User: What is the target, and where does the antibody sit on it?

Reply: It is a PqqD family protein from an Acidobacteriota bacterium, possibly just one domain. The site spans a helical face, a neighbouring strand and nearby loops. All structures and binding outcomes here are computed predictions, not measurements.

User: The target sequence is MKRKRNFLAMTPLRARDWNVGEDGRVRVLVPRYGSHRFGRWLAARVDRGPIRVRLDQTGSLVWKACDGTRNVAQIAEQVAPDLQAGSDEIHDRMSTYFRELEVSRFIRWQ

The starting antibody Fv, numbered sequentially along each chain, is VH: EVQLVESGGGLVQPGGSLRLSCAASGFPSNLLRVHWVRQAPGKGLEWVASILPYRGSTYYADSVKGRFTISADTSKNTAYLQMNSLRAEDTAVYYCARRELLVPKYYWGQGTLVTVSS VL: DIQMTQSPSSLSASVGDRVTITCRASQSIGNRLAWYQQKPGKAPKLLIYSASRLDSGVPSRFSGSRSGTDFTLTISSLQPEDFATYYCQQNDLFLTTFGQGTKVEIK

In silico complex, binder last:
């Protein structure tokens, strides 16, 4: 079986608009869908914006680092002080987090 | 405080339907992956279904595939399990479970009992 | 699919005994394993996550370890409140699977 991709050497890039709230946490902006005319009209009257996906404090730090200039190993080093965990645990957490972001189309790989 | 509250359990005849709900509150993040896990009387824990709400990706155990449908309403921070064509072997306590993204531990509700009996 | 093979299925022990429970994953899962305690009529209670990290408020007599795909839960000195069923769980976001459980009974 061929070796799985070298996850730590992969470079993530944010693929969604986002902003930071007053609490310092990231909100990832996910477009609402419902492209038919009635659905769009109704959404405009009662709910005017994208879905705001709030990340926790540590997830926000990782997200901010996903600017296309750092690989996963570098991001892990950057956020390690905030995680208070051993290297192997940090890499496992990063693997899980980035898999979720990728499946959700929040990031892409360069 | 982080809370998960299941509801919708009850007594139902074979072939019947029930809809379970799992309401979440107090989580630091609302990026939600939710699991349903069940436990038949005197038996072990069995994973049933999972959902990734923002992609609509759903996953099912073979024992329930085609009969159960998991869904979520992210605006209400609530997940659902629609159970159709219920069988006696579906009798169990149904738990919802959810974990945060970078903290790799699950939080569990108290469970809701589903009894499938004539 | 990842299978979790837990052993033994049951054991009898006395207060003060050292108890060891094992789980084997069918393929590598890194440290993505949790241990739970469950008493009758209650939801599972988390003991250990990330293979060896003790959850807040869990007594230090509980510990977890990993060697490759083999995982161990140890209770160093069994207490009356520790008689329960214990489960391992493969702790992935996409899918989760459980061992069959180990019932720890008073001798």
């Amino acid at each position: 079986m061929k070796r799985k991709r070298n996850f730590l050497a992969m470079t993530p890039l944010r693929a969604r608009d986002w902003n930071v709230g007053e609490d310092g946490r990231v909100r990832v902006l996910v477009p609402r869908y419902g492209s038919h005319r009635f659905g769009r009209w109704l959404a405009a009257r009662v709910d005017r914006g994208p879905i705001r996906v709030r990340l926790d404090q540590t997830g926000s730090l990782v997200w901010k680092a996903c600017d296309g200039t750092r690989n996963v190993a570098q991001i892990a080093e950057q956020v390690a002080p905030d995680l208070q965990a051993g290297s192997d645990e940090i890499h496992d957490r990063m693997s899980t987090y980035f898999r979720e972001l990728e499946v959700s189309r929040f990031i892409r790989w360069q | 405080e982080v809370q998960l509250v299941e509801s919708g359990g009850g007594l139902v005849q074979p072939g019947g339907s029930l809809r379970l709900s799992c309401a979440a509150s107090g989580f630091p993040s609302n990026l939600l992956r939710v699991h349903w896990v069940r436990q038949a009387p005197g038996k072990g824990l069995e994973w049933v279904a999972s959902i990734l709400p923002y992609r609509g990706s759903t996953y099912y155990a073979d024992s329930v595939k085609g009969r159960f449908t998991i869904s979520a309403d992210t605006s209400k921070n609530t997940a659902y399990l629609q159970m159709n064509s219920l069988r006696a072997e579906d009798t169990a306590v149904y738990y919802c479970a959810r974990r945060e993204l970078l903290v790799p531990k699950y939080y569990w509700g108290q469970g809701t009992l589903v009894t499938v009996s004539s | 699919d990842i299978q979790m093979t837990q052993s033994p299925s049951s054991l009898s022990a006395s207060v003060g005994d050292r108890v060891t429970i094992t789980c084997r994953a069918s393929q590598s899962i890194g440290n993505r394993l949790a241990w739970y305690q469950q008493k009758p009529g209650k939801a599972p209670k988390l003991l250990i996550y990330s293979a060896s990290r003790l959850d807040s408020g869990v007594p230090s007599r509980f510990s977890g370890s990993r060697s490759g795909t083999d995982f161990t839960l140890t209770i160093s000195s069994l207490q009356p409140e520790d008689f329960a069923t214990y489960y391992c769980q493969q702790n992935d976001l996409f899918l989760t699977t459980f061992g069959q459980g180990t019932k720890v009974e008073i001798k």

Does heavy-chain Leu101Val compromise recognition of the target?

Reply: No, predicted recognition is about the same. Leu101, in CDR-H3, rests against target Tyr97 and Glu100. The shorter valine keeps only Tyr97, so the Glu100 contact seems dispensable. The starting design remains the current lead.

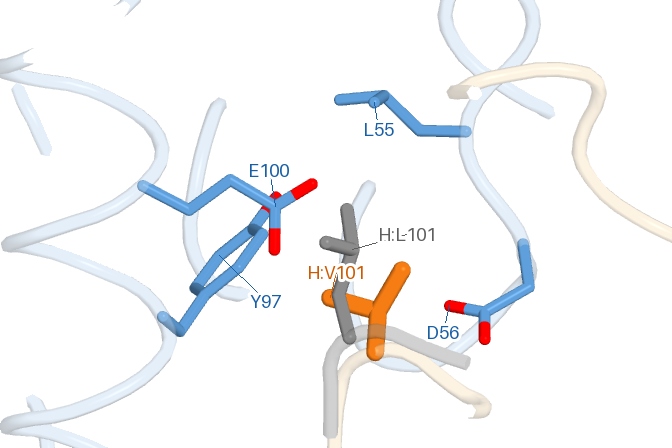
Heavy-chain Leu101Val near target Tyr97 and Glu100, with the old side chain gray, the new one orange and target residues blue. Only one of the repeated predictions is pictured each time, with dashes for its possible hydrogen bonds; the text goes by what most predictions agree on, which may be fewer bonds.

User: Do heavy-chain Arg55Gln and Leu101Tyr compromise binding relative to the current lead?

Reply: No, predicted binding roughly matches it, and neither is kept. In CDR-H2, glutamine gives up Arg55's packing and its hydrogen bond to target Val103's backbone, but removes a positive charge near target Arg105. Tyr101 keeps leucine's contacts and adds target Leu55. Gains and losses may cancel.

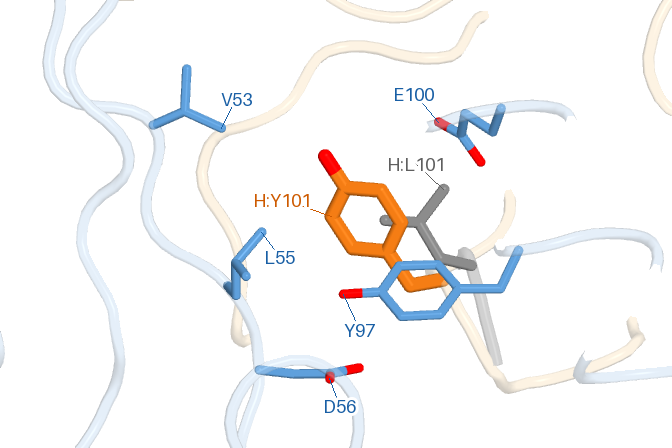
Heavy-chain Leu101Tyr near target Leu55, Tyr97 and Glu100.

User: How would light-chain Ser50Phe change engagement with the target?

Reply: Modelled engagement is essentially unchanged, so serine stays. This CDR-L2 serine hydrogen-bonds to target Glu89. Phenylalanine instead lies against Glu89 and Asp92, while light-chain Asn31 loses its hydrogen bonds to Asp92. Added packing plausibly offsets the lost polar contacts.

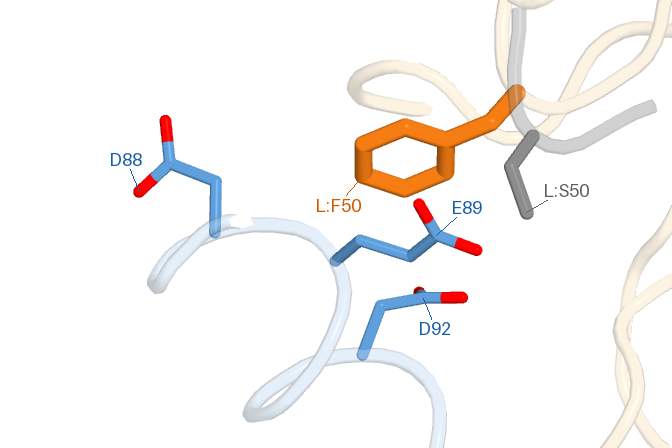
Light-chain Ser50Phe near target Glu89 and Asp92.

User: Quick question: do heavy-chain Arg99Phe and light-chain Leu93Ile improve binding?

Reply: No, predicted binding is worse, and both are dropped. Arg99 in CDR-H3 only grazes target Thr96, while Leu93 in CDR-L3 packs against target Thr96 and Glu100. The variant cannot be placed reliably on the target, so its contacts offer no explanation, and either mutation could be responsible.

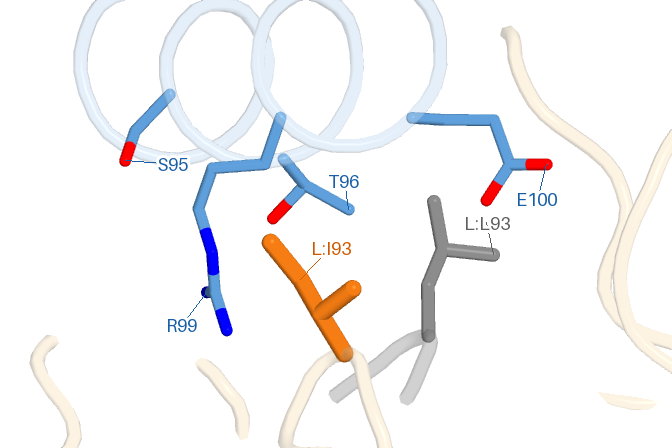
Light-chain Leu93Ile laid onto the earlier design's pose, near target Thr96 and Glu100.

User: Does light-chain Phe94Tyr compromise recognition?

Reply: No, computed recognition holds about level, and the lead stands. Phe94 in CDR-L3 touches target Arg99 and Val103, whereas tyrosine keeps only Val103. Elsewhere, heavy-chain Arg99 gains a salt bridge to target Glu100 and some heavy-chain packing disappears. The added hydroxyl brings no evident benefit.

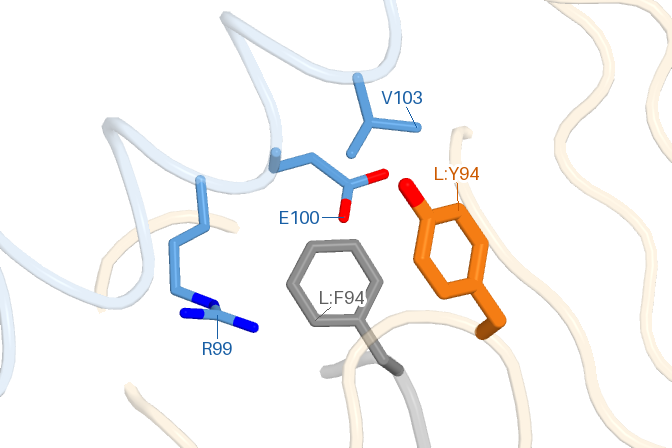
Light-chain Phe94Tyr near target Arg99 and Val103.

User: Does light-chain Ser50Asn compromise binding relative to the current lead?

Reply: Yes, it is predicted to bind worse and is discarded. Serine contacts target Glu89, but the asparagine variant yields no dependable binding arrangement. Since phenylalanine is tolerated here, neither extra bulk nor loss of the hydroxyl is a sufficient explanation.

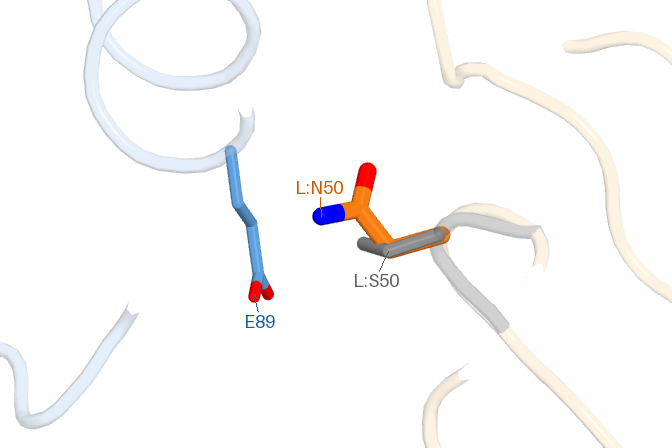
Light-chain Ser50Asn laid onto the earlier design's pose, near target Glu89.

User: How would light-chain Asn31Tyr change engagement?

Reply: It strengthens predicted engagement and becomes the current lead. Asn31 in CDR-L1 hydrogen-bonds to target Asp92 through both side chain and backbone. Tyrosine retains the backbone bond and lays its ring against target Asp88 and Glu89. Heavy-chain Leu101 and Leu102 also gain packing, on target Leu55 and Met94 respectively. Broader surface coverage probably outweighs the lost side-chain bond.

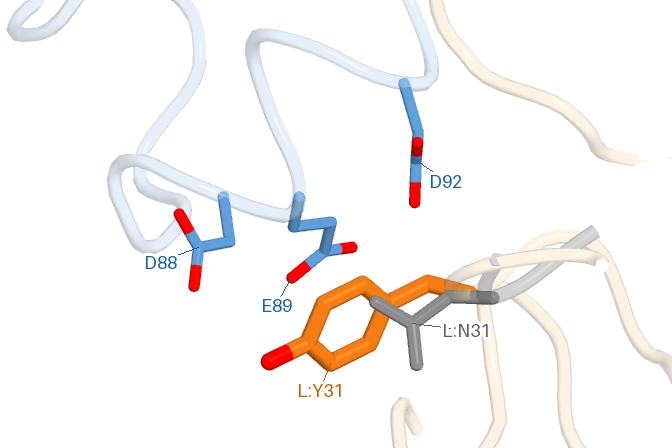
Light-chain Asn31Tyr near target Asp88, Glu89 and Asp92.

User: Do heavy-chain Tyr54Lys and light-chain Phe94Ala make the antibody bind better?

Reply: No, predicted binding is far worse, so neither is adopted. Tyr54 in CDR-H2 covers a hydrophobic patch of target Ile51, Val53 and Phe106. Lysine leaves it for target Val30 and the Pro31 backbone, while alanine loses Phe94's contact with target Val103. Losing aromatic packing is the likely cost, though the mutations' shares cannot be separated.

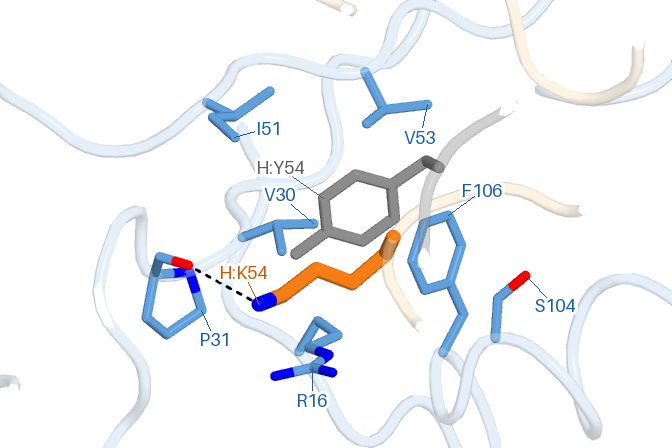
Heavy-chain Tyr54Lys near target Val30, Pro31, Ile51, Val53 and Phe106.

User: Does heavy-chain Val103Asp compromise recognition?

Reply: No, modelled recognition is much the same, and the lead is unchanged. Both valine and aspartate at this CDR-H3 position merely brush target Arg93. Although aspartate complements arginine's charge, no salt bridge forms, which may be why it adds little.

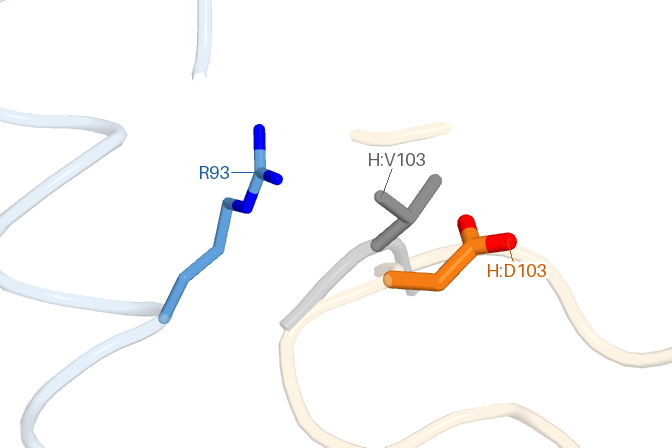
Heavy-chain Val103Asp near target Arg93.

User: Do heavy-chain Phe27Leu and Leu101Arg compromise binding relative to the current lead?

Reply: Yes, predicted binding falls, and both are set aside. In CDR-H1, position 27 loses its backbone hydrogen bond to target Arg54. Arg101 keeps target Tyr97 and gains a salt bridge to target Glu100, but gives up leucine's contacts with target Leu55 and Asp56. The bridge apparently cannot cover the combined losses.

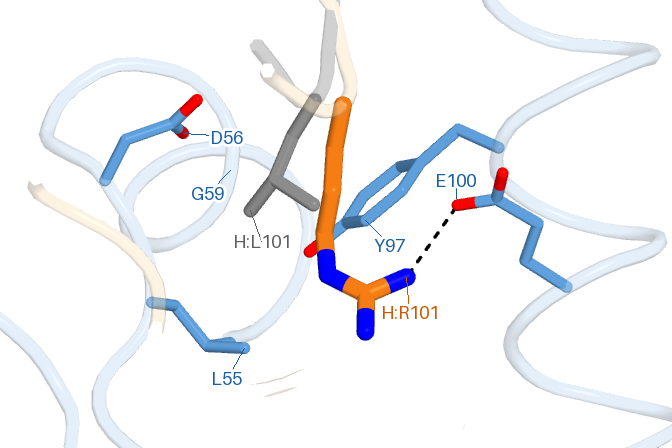
Heavy-chain Leu101Arg near target Leu55, Asp56, Tyr97 and Glu100.

User: How would heavy-chain Tyr54Glu and light-chain Ile29Pro change engagement?

Reply: They weaken predicted engagement and are not kept. Glutamate leaves the hydrophobic patch and hydrogen-bonds to target Ser104. Position 29 in CDR-L1 hardly reaches target Asp92 either way, though proline could alter the loop. As with lysine, a charged residue seems a poor substitute for Tyr54's ring, but neither is tested alone.

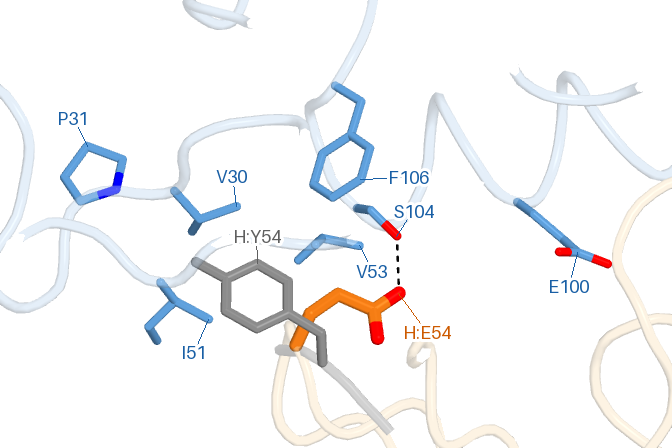
Heavy-chain Tyr54Glu near target Ile51, Val53, Ser104 and Phe106.

User: Does heavy-chain Arg33Tyr improve binding?

Reply: Yes, predicted binding goes up, making this the current lead. Arg33 in CDR-H1 only skims target Glu100 in the preceding lead, and tyrosine makes no consistent target contact, so the effect looks indirect. Heavy-chain Arg55 now forms a salt bridge with that glutamate and no longer sits near target Arg105. Removing Arg33 may allow this better charge pairing.

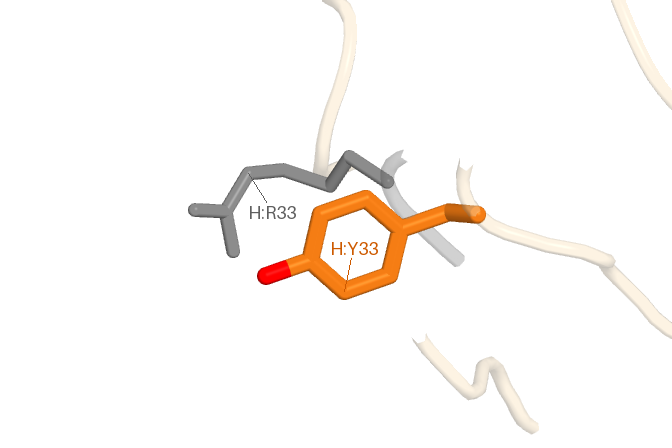
Heavy-chain Arg33Tyr, with no target residue close enough to draw.

User: Does heavy-chain Asn30Pro compromise recognition?

Reply: Yes, predicted recognition suffers greatly, so asparagine stays. Asn30 in CDR-H1 hydrogen-bonds to the backbone of target Arg52 and Arg54 and packs against that strand. Proline has no hydrogen-bond donor and rests on target Ile51 instead. The antibody shifts position, suggesting that the strand contacts, or the loop shape behind them, help seat it.

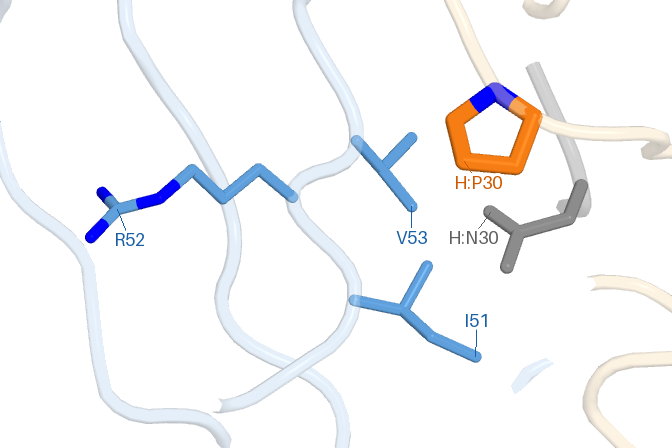
Heavy-chain Asn30Pro, with the old binder laid onto the new pose, near target Ile51, Arg52 and Val53.

User: Do heavy-chain Leu52Val and light-chain Leu93His compromise binding relative to the current lead?

Reply: Yes, computed binding is weaker, and the lead stands. Position 52 in CDR-H2 has only marginal contact with target Glu100 before and after. Histidine loses Leu93's packing on target Thr96, and heavy-chain CDR-H1 sheds contacts too. Lost packing may explain the decline, but this step isolates neither mutation.

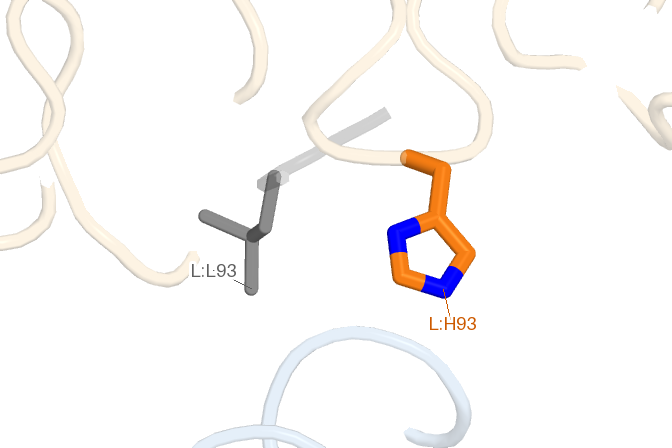
Light-chain Leu93His, with the old binder laid onto the new pose and no target residue close enough to draw.

User: How would heavy-chain Leu102Phe and Val103Asp change engagement?

Reply: They strengthen predicted engagement, and both are carried forward. Leu102 in CDR-H3 nestles among target Thr58, Val62, Arg93, Met94 and Tyr97. Phenylalanine keeps all but Val62, adds Gly59 and Leu83, and moves its backbone hydrogen bond from Arg93 to Asp56. Position 103, previously on the fringe, also bonds to target Asp56 through its backbone.

The ring may fill this largely hydrophobic pocket better. Val103Asp alone is neutral in an earlier lead, which points toward phenylalanine, but the two could cooperate.

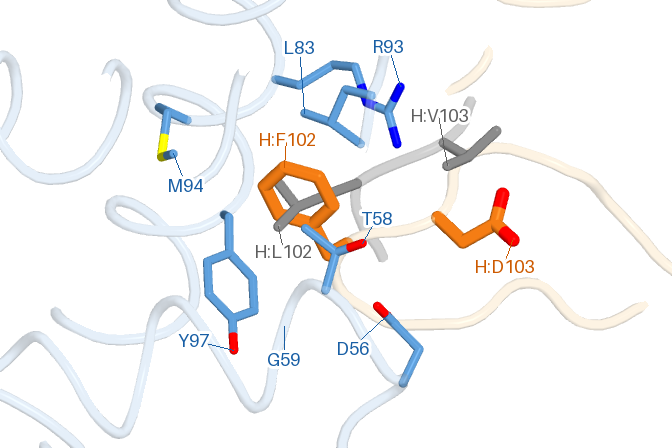
Heavy-chain Leu102Phe and Val103Asp near target Asp56, Thr58, Gly59, Leu83, Arg93, Met94 and Tyr97.

User: Which design is best overall?

Reply: The one combining light-chain Asn31Tyr with heavy-chain Arg33Tyr, Leu102Phe and Val103Asp. It is predicted to bind far better than the start, with a confidently modelled interface.

Its sequence is VH: EVQLVESGGGLVQPGGSLRLSCAASGFPSNLLYVHWVRQAPGKGLEWVASILPYRGSTYYADSVKGRFTISADTSKNTAYLQMNSLRAEDTAVYYCARRELFDPKYYWGQGTLVTVSS VL: DIQMTQSPSSLSASVGDRVTITCRASQSIGYRLAWYQQKPGKAPKLLIYSASRLDSGVPSRFSGSRSGTDFTLTISSLQPEDFATYYCQQNDLFLTTFGQGTKVEIK

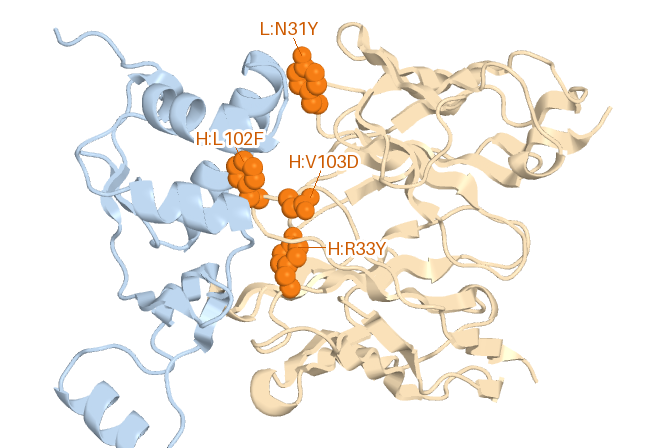
The final complex, with the target pale blue, the binder pale orange and side chains that differ from the start as orange spheres.

User: What does this target want from a binder?

Reply: The predictions favor aromatic packing supported by well-placed charges. Phenylalanine at heavy-chain 102, alongside Asp103, occupies the pocket by target Met94 and Tyr97. Heavy-chain Tyr54 covers target Val53 and Phe106, and light-chain Tyr31 covers target Asp88, Glu89 and Asp92.

Around these, heavy-chain Arg55 pairs with target Glu100, apparently helped by tyrosine replacing heavy-chain Arg33. Light-chain Arg32 and Arg53 pair with target Asp92 and Glu89 respectively. Heavy-chain 101 accepts leucine, valine or seemingly tyrosine against target Tyr97.

The predictions argue against proline at heavy-chain 30 and asparagine at light-chain 50. Less certainly, because the evidence comes from paired mutations, they disfavor charged residues at heavy-chain 54 and 101, replacing light-chain Leu93, and removing the ring at light-chain 94.